# Designing a minibinder against a DUF86 domain-containing protein

The target is a DUF86 domain-containing protein from Terriglobia.

Target sequence: MPFRDADRSLRDIADAIGMIEQFTLGMDFEGFREDPKTVAAVERKLQIISEAAIRLGSEAEGRCPGIAWSDIRGIGNWLRHQYERIELPVIFKTVRDDLPPLKAAVVRALGPPGTNPRGVSLG

Starting binder: PPYRLGGTLSQALFYDYIRARLRGEPPDPIDDDLRRKFAEMARTPEGRALIEEARREYEAARR

Predicted complex (target, then binder):
């Protein structure tokens, strides 16, 4: 089955970003840094986003051009390597600067809910 | 380290990659686009500063 869950992966990304937005609504960096539950939840959602981007592979660039997908795919490894420390300023900056344009691009690629966004072969 | 004072996601990924290289470990596989981006970053003054900071961190940890 070469055609995979591209739409499912895109939905997983959009849903995870939506949750991060809810978790961090109205929060500045100081509030984020001093809220370990929110930090852990955001880190988990970033891992989900990264894993979904890896499943998409090169289809990510085709569906959503102009997104730095190679960075997104790299987040999971980076988070796993942070056994001794987590770079909270980078995480917060990613949430504020990188996730909104990613969500917009993903939502645009999916189209209205309940539709088939693509009816042709990948190509 | 410079990337901690407001660095981008790309800078953090690059620093993590450099740290793995300094330890003599193969990093986790990365796609070709990220590899090319890192090669380009290594040629910038900012990227060279990150490499030097990672090198200083590595040498300090060995003492």
């Amino acid at each position: 089955m070469p055609f995979r869950d591209a739409d499912r992966s895109l939905r997983d990304i959009a849903d995870a970003i939506g949750m991060i937005e809810q978790f961090t609504l109205g929060m500045d960096f100081e509030g984020f840094r001093e809220d370990p539950k929110t930090v852990a939840a955001v880190e988990r959602k970033l891992q989900i986003i990264s894993e979904a981007a890896i499943r998409l592979g090169s289809e990510a660039e085709g569906r959503c051009p102009g997104i730095a997908w190679s960075d997104i795919r790299g987040i999971g490894n980076w988070l796993r390597h942070q056994y001794e420390r987590i770079e909270l300023p980078v995480i917060f900056k990613t949430v504020r600067d990188d996730l909104p344009p990613l969500k917009a691009a993903v939502v645009r690629a999916l189209g209205p809910p309940g539709t088939n966004p693509r009816g042709v072969s990948l190509g | 380290p410079p990337y901690r004072l407001g660095g981008t996601l790309s800078q953090a990924l690059f620093y993590d990659y450099i740290r793995a290289r300094l330890r003599g470990e193969p990093p986790d596989p990365i796609d070709d686009d990220l590899r090319r981006k890192f090669a380009e970053m290594a040629r910038t003054p900012e990227g060279r500063a990150l490499i030097e900071e990672a090198r200083r961190e590595y040498e300090a940890a060995r003492r």

Every structure and binding effect described here is computed, and however reasonable it looks, none has been measured.

## The N-terminal loop and first helix

The first candidate, Tyr3→Trp + Ser10→Ala, ranks about level with the starting binder, which remains the template. In the N-terminal loop, Tyr3 hydrogen-bonds to target Glu87, whereas tryptophan simply lies against target Ile86 and Glu87. In the first helix, alanine gives up serine's hydrogen bond to target Asp71. Either these bonds matter little or the new packing offsets their loss.

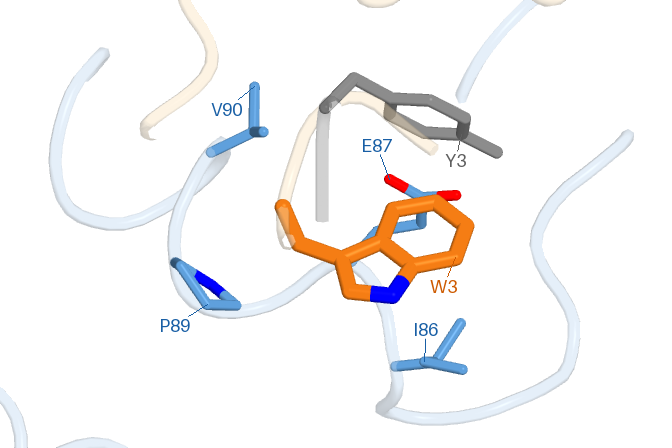
Tyr3→Trp near target Ile86 and Glu87, with the old side chain gray, the new one orange and target residues blue. In every panel, a dashed line is a polar contact in that particular model; the discussion ignores those that don't recur across predictions.

Ala12→Leu is predicted to impair binding severely. The helical alanine nestles against target Trp78 and Val90, and with leucine no reliable complex emerges. The space probably holds little more than a methyl group.

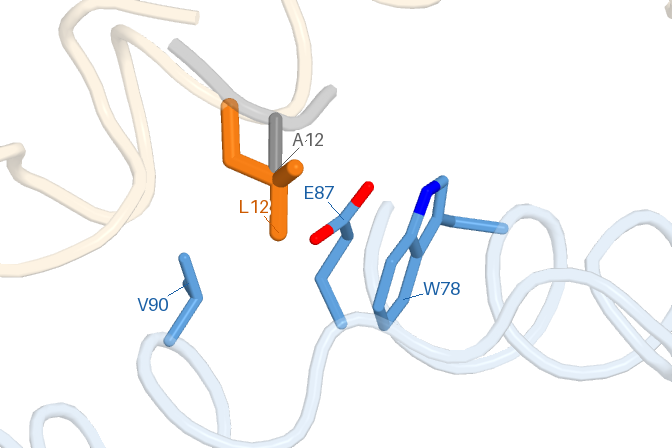
Ala12→Leu beside target Trp78 and Val90.

## The second helix

Asp33→Glu + Leu34→Ile ranks far lower. In the template, Asp33 lies near the like-charged target Glu61, and Leu34 rests on target Ser70. The candidate has no dependable pose. A longer acid might increase repulsion, or β-branching might strain the helix, but the two effects cannot be separated.

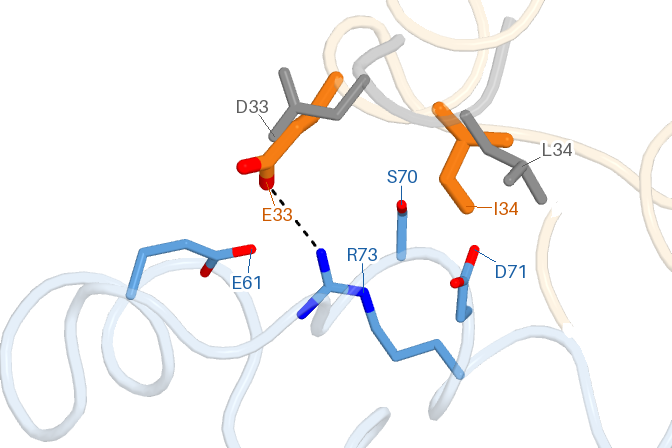
Asp33→Glu + Leu34→Ile near target Glu61 and Ser70.

With Lys37→Pro, the ranking falls sharply. Lysine forms a salt bridge with target Asp71, while the proline variant cannot be placed with confidence. Proline removes both the charge and a backbone NH, so the helix may suffer along with the contact.

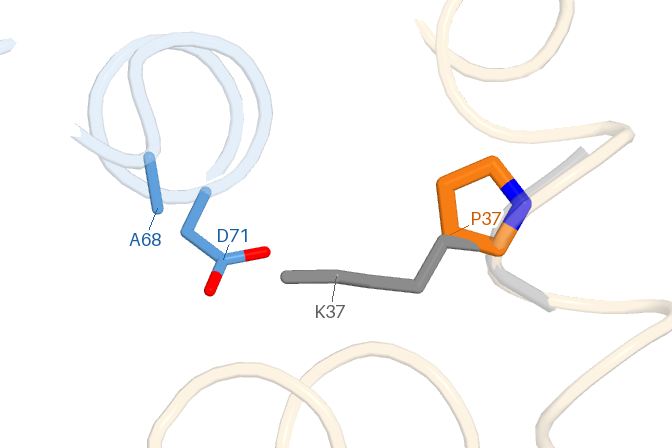
Lys37→Pro opposite target Asp71, overlaid on the template's pose.

## The first helix and central loop

Leu9→His also ranks far lower. Leucine packs against target Asp71, Ile75 and Trp78, and histidine leaves the docking uncertain. A flat, polar ring is probably a poor substitute on this largely nonpolar patch.

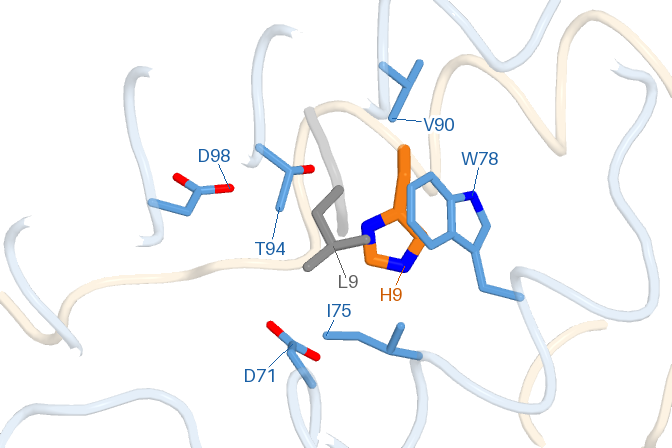
Leu9→His among target Asp71, Ile75 and Trp78.

Leu9→Gln + Ser10→Thr + Asp28→Asn is predicted to weaken binding greatly, and yields no trustworthy pose. It alters the leucine's packing, the serine bonded to target Asp71, and a central-loop aspartate that touches target Asn77 and hydrogen-bonds to target His81. Polarity at position 9 is again a suspect, though not an isolated one.

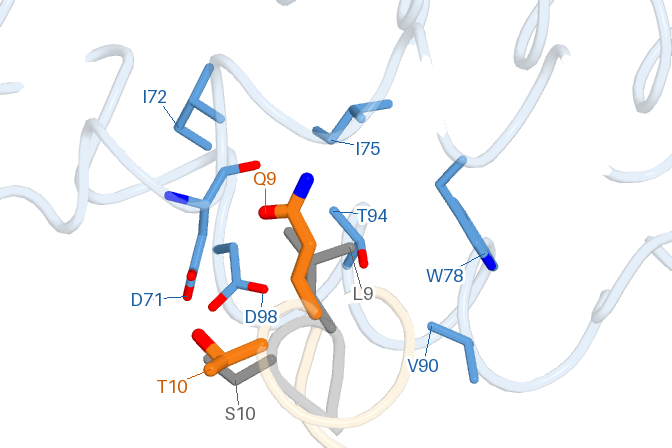
Leu9→Gln + Ser10→Thr near target Asp71, Ile75 and Trp78, overlaid on the template's pose.

Pro29→Gly ranks higher and becomes the template. Both residues only graze target Asn77, but the neighboring Asp28 trades its packing on that residue for a backbone hydrogen bond. Binder Leu13 also loses contact with target Gly74. Glycine's flexibility may let the loop present its backbone more favorably.

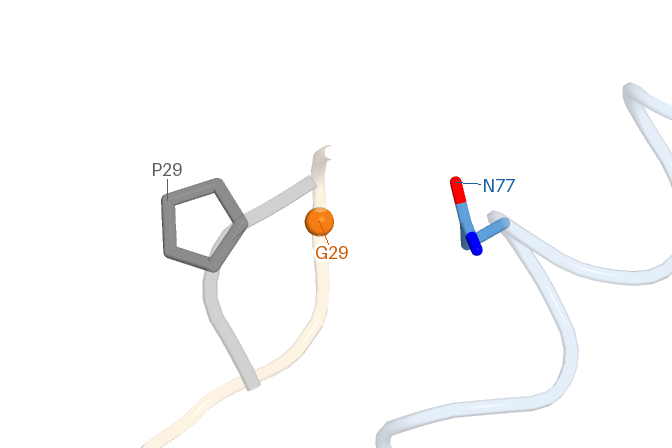
Pro29→Gly beside target Asn77.

A large drop in rank follows Ser10→Pro. Serine hydrogen-bonds to target Asp71, and proline gives no credible complex. Since the earlier alanine candidate tolerated losing that bond, a disturbed helix backbone is the likelier cause.

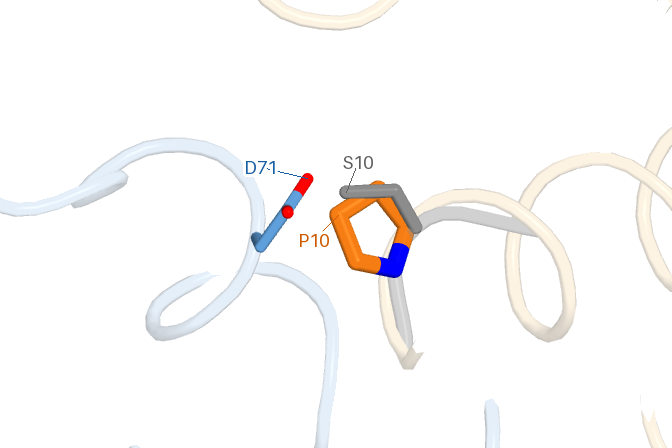
Ser10→Pro near target Asp71, overlaid on the template's pose.

Leu9→Trp + Asp28→Val + Asp33→Leu ranks far below the template, with its placement unresolved. Tryptophan may crowd leucine's site, valine may disturb the backbone bond to target Asn77, and leucine cannot keep the salt bridge that Asp33 now makes with target Arg73. Any of these could contribute.

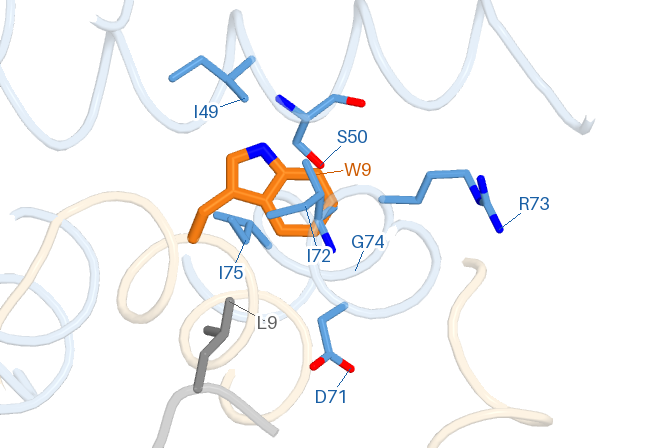
Leu9→Trp near target Asp71 and Ile75, overlaid on the template's pose.

Ser10→Gly + Asp28→Phe is predicted to improve binding, and both changes are carried forward. Gly10 bonds to target Asp71 through its backbone. Phe28 replaces aspartate's backbone bond with packing across target Asn77, Trp78 and His81, a surface that plausibly suits an aromatic ring. Binder Leu9 and Ala12 lose their packing on Trp78, while binder Gly7 gains a backbone bond to target Lys93. Neither change can take sole credit.

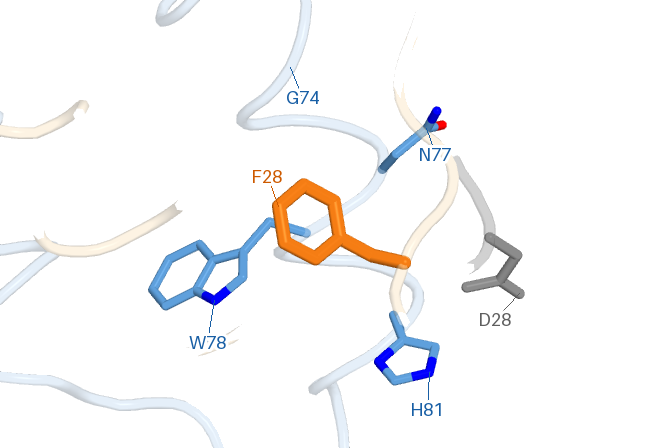
Asp28→Phe against target Asn77, Trp78 and His81, with the old binder overlaid on the new pose.

Phe28→Tyr ranks much lower. The ring still meets target Trp78 and His81 but leaves Asn77, and binder Pro26 loses its backbone hydrogen bond to His81. Accommodating the added hydroxyl seems to shift the loop.

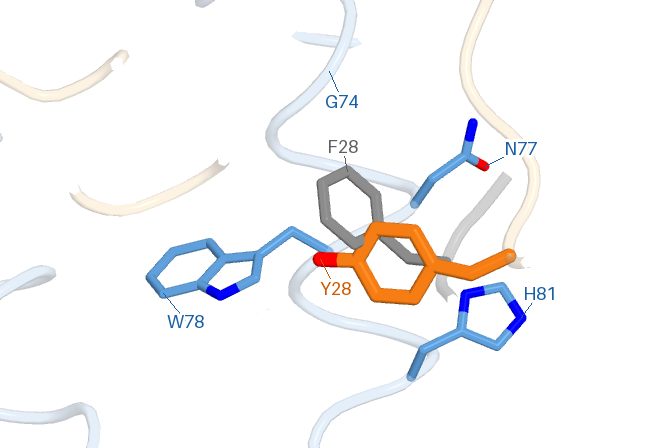
Phe28→Tyr beside target Asn77, Trp78 and His81.

For Arg4→Tyr + Gly7→Glu + Phe28→Leu, predicted binding is greatly impaired. Position 4 has no lasting contact before or after, and Glu7 only brushes target Lys93, where glycine made a backbone bond. Leu28 keeps none of the ring's packing, and the Pro26 bond disappears again. Losing the ring is a plausible cause, though the other changes may share the blame.

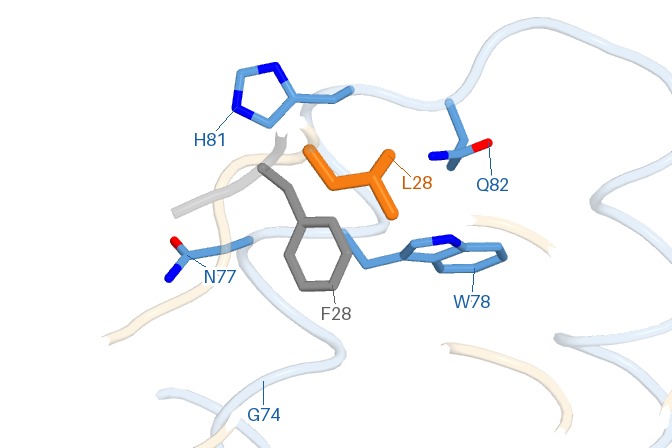
Phe28→Leu near target Asn77, Trp78 and His81.

## The two loops and their neighbors

Leu5→Tyr + Gly7→Arg + Ala20→Ser ranks higher, giving a new template. Leucine's packing on target Pro89 and glycine's bond to target Lys93 give way to glancing contacts, and Ser20, in the first helix, just reaches target His81. Binder Gly10 also loses its bond to target Asp71. The benefit may be indirect, because binder Tyr3 now packs against target Phe29, Phe92 and Lys93, whose rings and long aliphatic chain suit an aromatic partner. Which change brings this about is unknown.

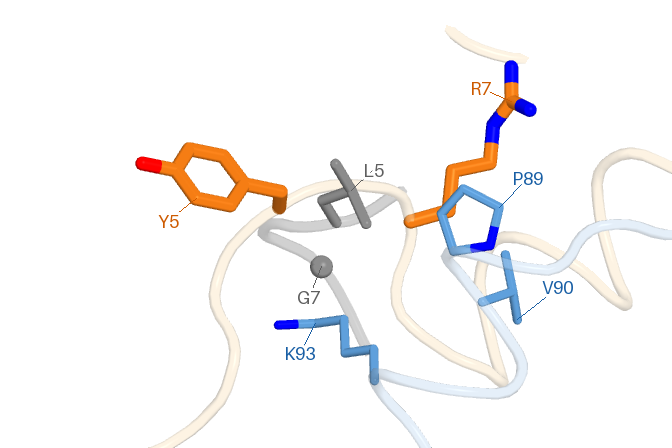
Leu5→Tyr + Gly7→Arg near target Pro89, Val90 and Lys93.

Arg7→Gly + Asp31→Phe + Glu57→Ile ranks far lower and has no convincing pose. Arg7 and the third helix's Glu57 touch the target only lightly, whereas Asp31, in the central loop, forms a salt bridge with target Arg73. Earlier templates worked with Gly7, so the missing bridge is a stronger suspect.

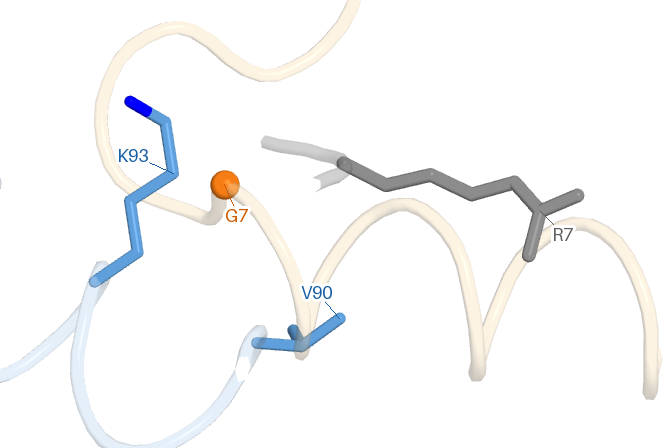
Arg7→Gly near target Val90 and Lys93, overlaid on the template's pose.

Arg7→Lys + Arg19→Tyr + Phe28→Tyr is predicted to impair binding heavily. Lys7 stays peripheral. Tyr19 removes a like-charge pairing with target Arg85, but also the packing against it. Tyr28 exchanges ring packing for a backbone bond to target Asn77, and the Pro26 bond is lost. This echoes the cost of Phe28→Tyr alone.

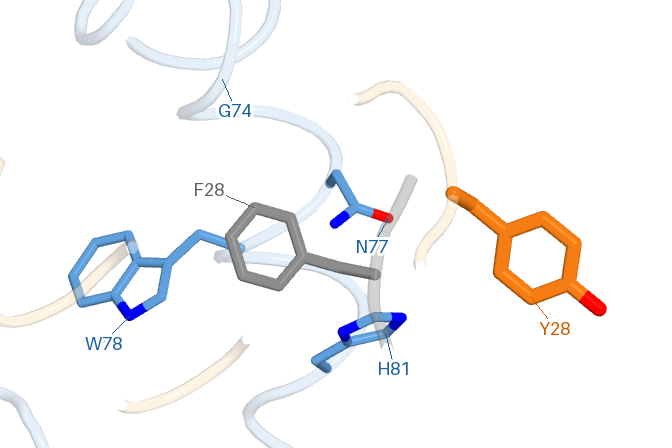
Phe28→Tyr near target Gly74, Asn77, Trp78 and His81.

The ranking drops steeply with Asp16→Arg + Pro27→Tyr + Asp31→Lys, and no reliable docking is found. In the template, the first helix's Asp16 lies on target Trp78 and hydrogen-bonds to target His81 and Gln82, while Pro27 skims His81. Lysine at 31 would face target Arg73 with the same charge. Either charge reversal could be damaging, as could replacing the loop proline.

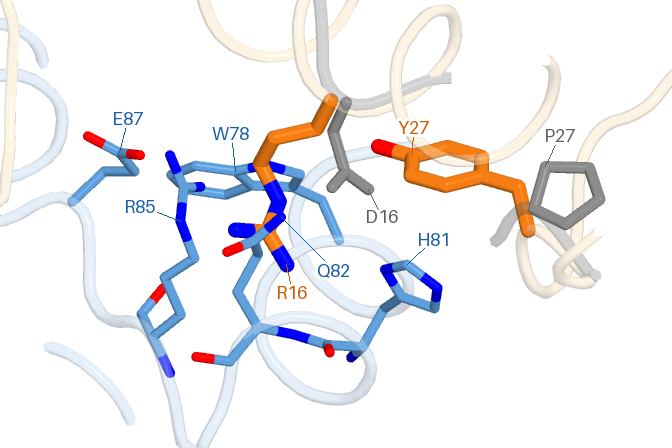
Asp16→Arg + Pro27→Tyr near target Trp78, His81 and Gln82, overlaid on the template's pose.

## The second helix at target Ser70

Leu34→Tyr ranks far lower. Tyrosine still rests on target Ser70, but the binder's central loop loses the Pro26 bond to target His81, the Gly29 bond to target Asn77 and the Phe28 packing on target Trp78. The larger ring may push the binder out of register.

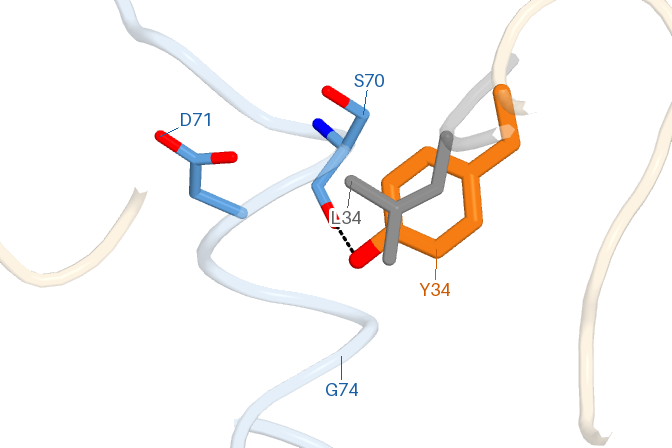
Leu34→Tyr beside target Ser70, Asp71 and Gly74.

Leu34→Asn, too, is predicted to impair binding greatly. Asparagine keeps the contact with target Ser70 and adds a hydrogen bond to its backbone, yet the same Pro26 bond and Phe28 packing on Trp78 vanish. Bulk alone therefore cannot explain this position. Leucine's shape and nonpolar character probably help seat the neighboring loop.

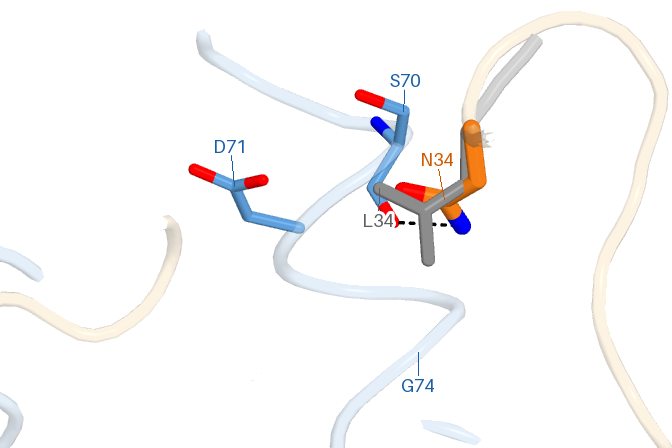
Leu34→Asn beside target Ser70, Asp71 and Gly74.

## The whole interface

The best design carries Leu5→Tyr + Gly7→Arg + Ser10→Gly + Ala20→Ser + Asp28→Phe + Pro29→Gly. It ranks far higher than the starting binder, and its interface is predicted with confidence.

Final binder: PPYRYGRTLGQALFYDYIRSRLRGEPPFGIDDDLRRKFAEMARTPEGRALIEEARREYEAARR

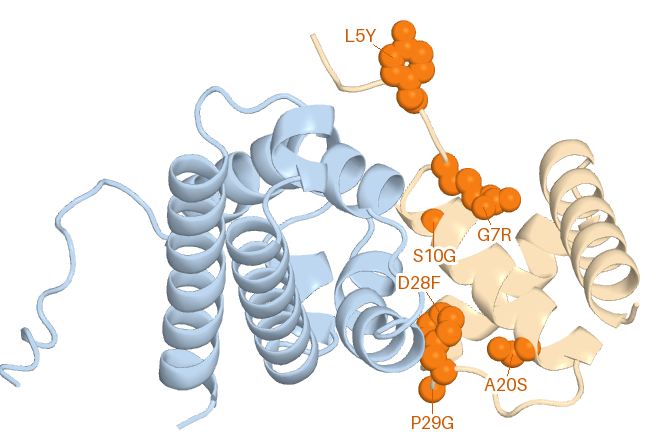
The final complex, with the target pale blue, the binder pale orange and side chains that differ from the start as orange spheres.

The predictions favor close nonpolar packing along the target helix running from Ser70 to Gln82. On the binder, that means leucines at 9, 13 and 34, and phenylalanine at 28 against target Asn77, Trp78 and His81. Position 12 favors a small alanine against target Val90, and position 10 accepts small residues. Glycine at 29 appears to help the central loop, whose backbone bonds to target Asn77 and His81. Binder Tyr3 adds an aromatic contact at target Phe29, Phe92 and Lys93.

The favored design also matches polar groups, although most were changed only in combination. Binder Asp16 meets target His81 and Gln82, binder Asp31 and Asp33 pair with target Arg73, and binder Lys37 pairs with target Asp71.

The predictions disfavor proline at binder positions 10 and 37, extra bulk at 12, polar residues at 9, tyrosine at 28, and tyrosine or asparagine at 34. They also caution against removing or reversing the paired charges, and against gaining a local hydrogen bond at the expense of the central loop's fit.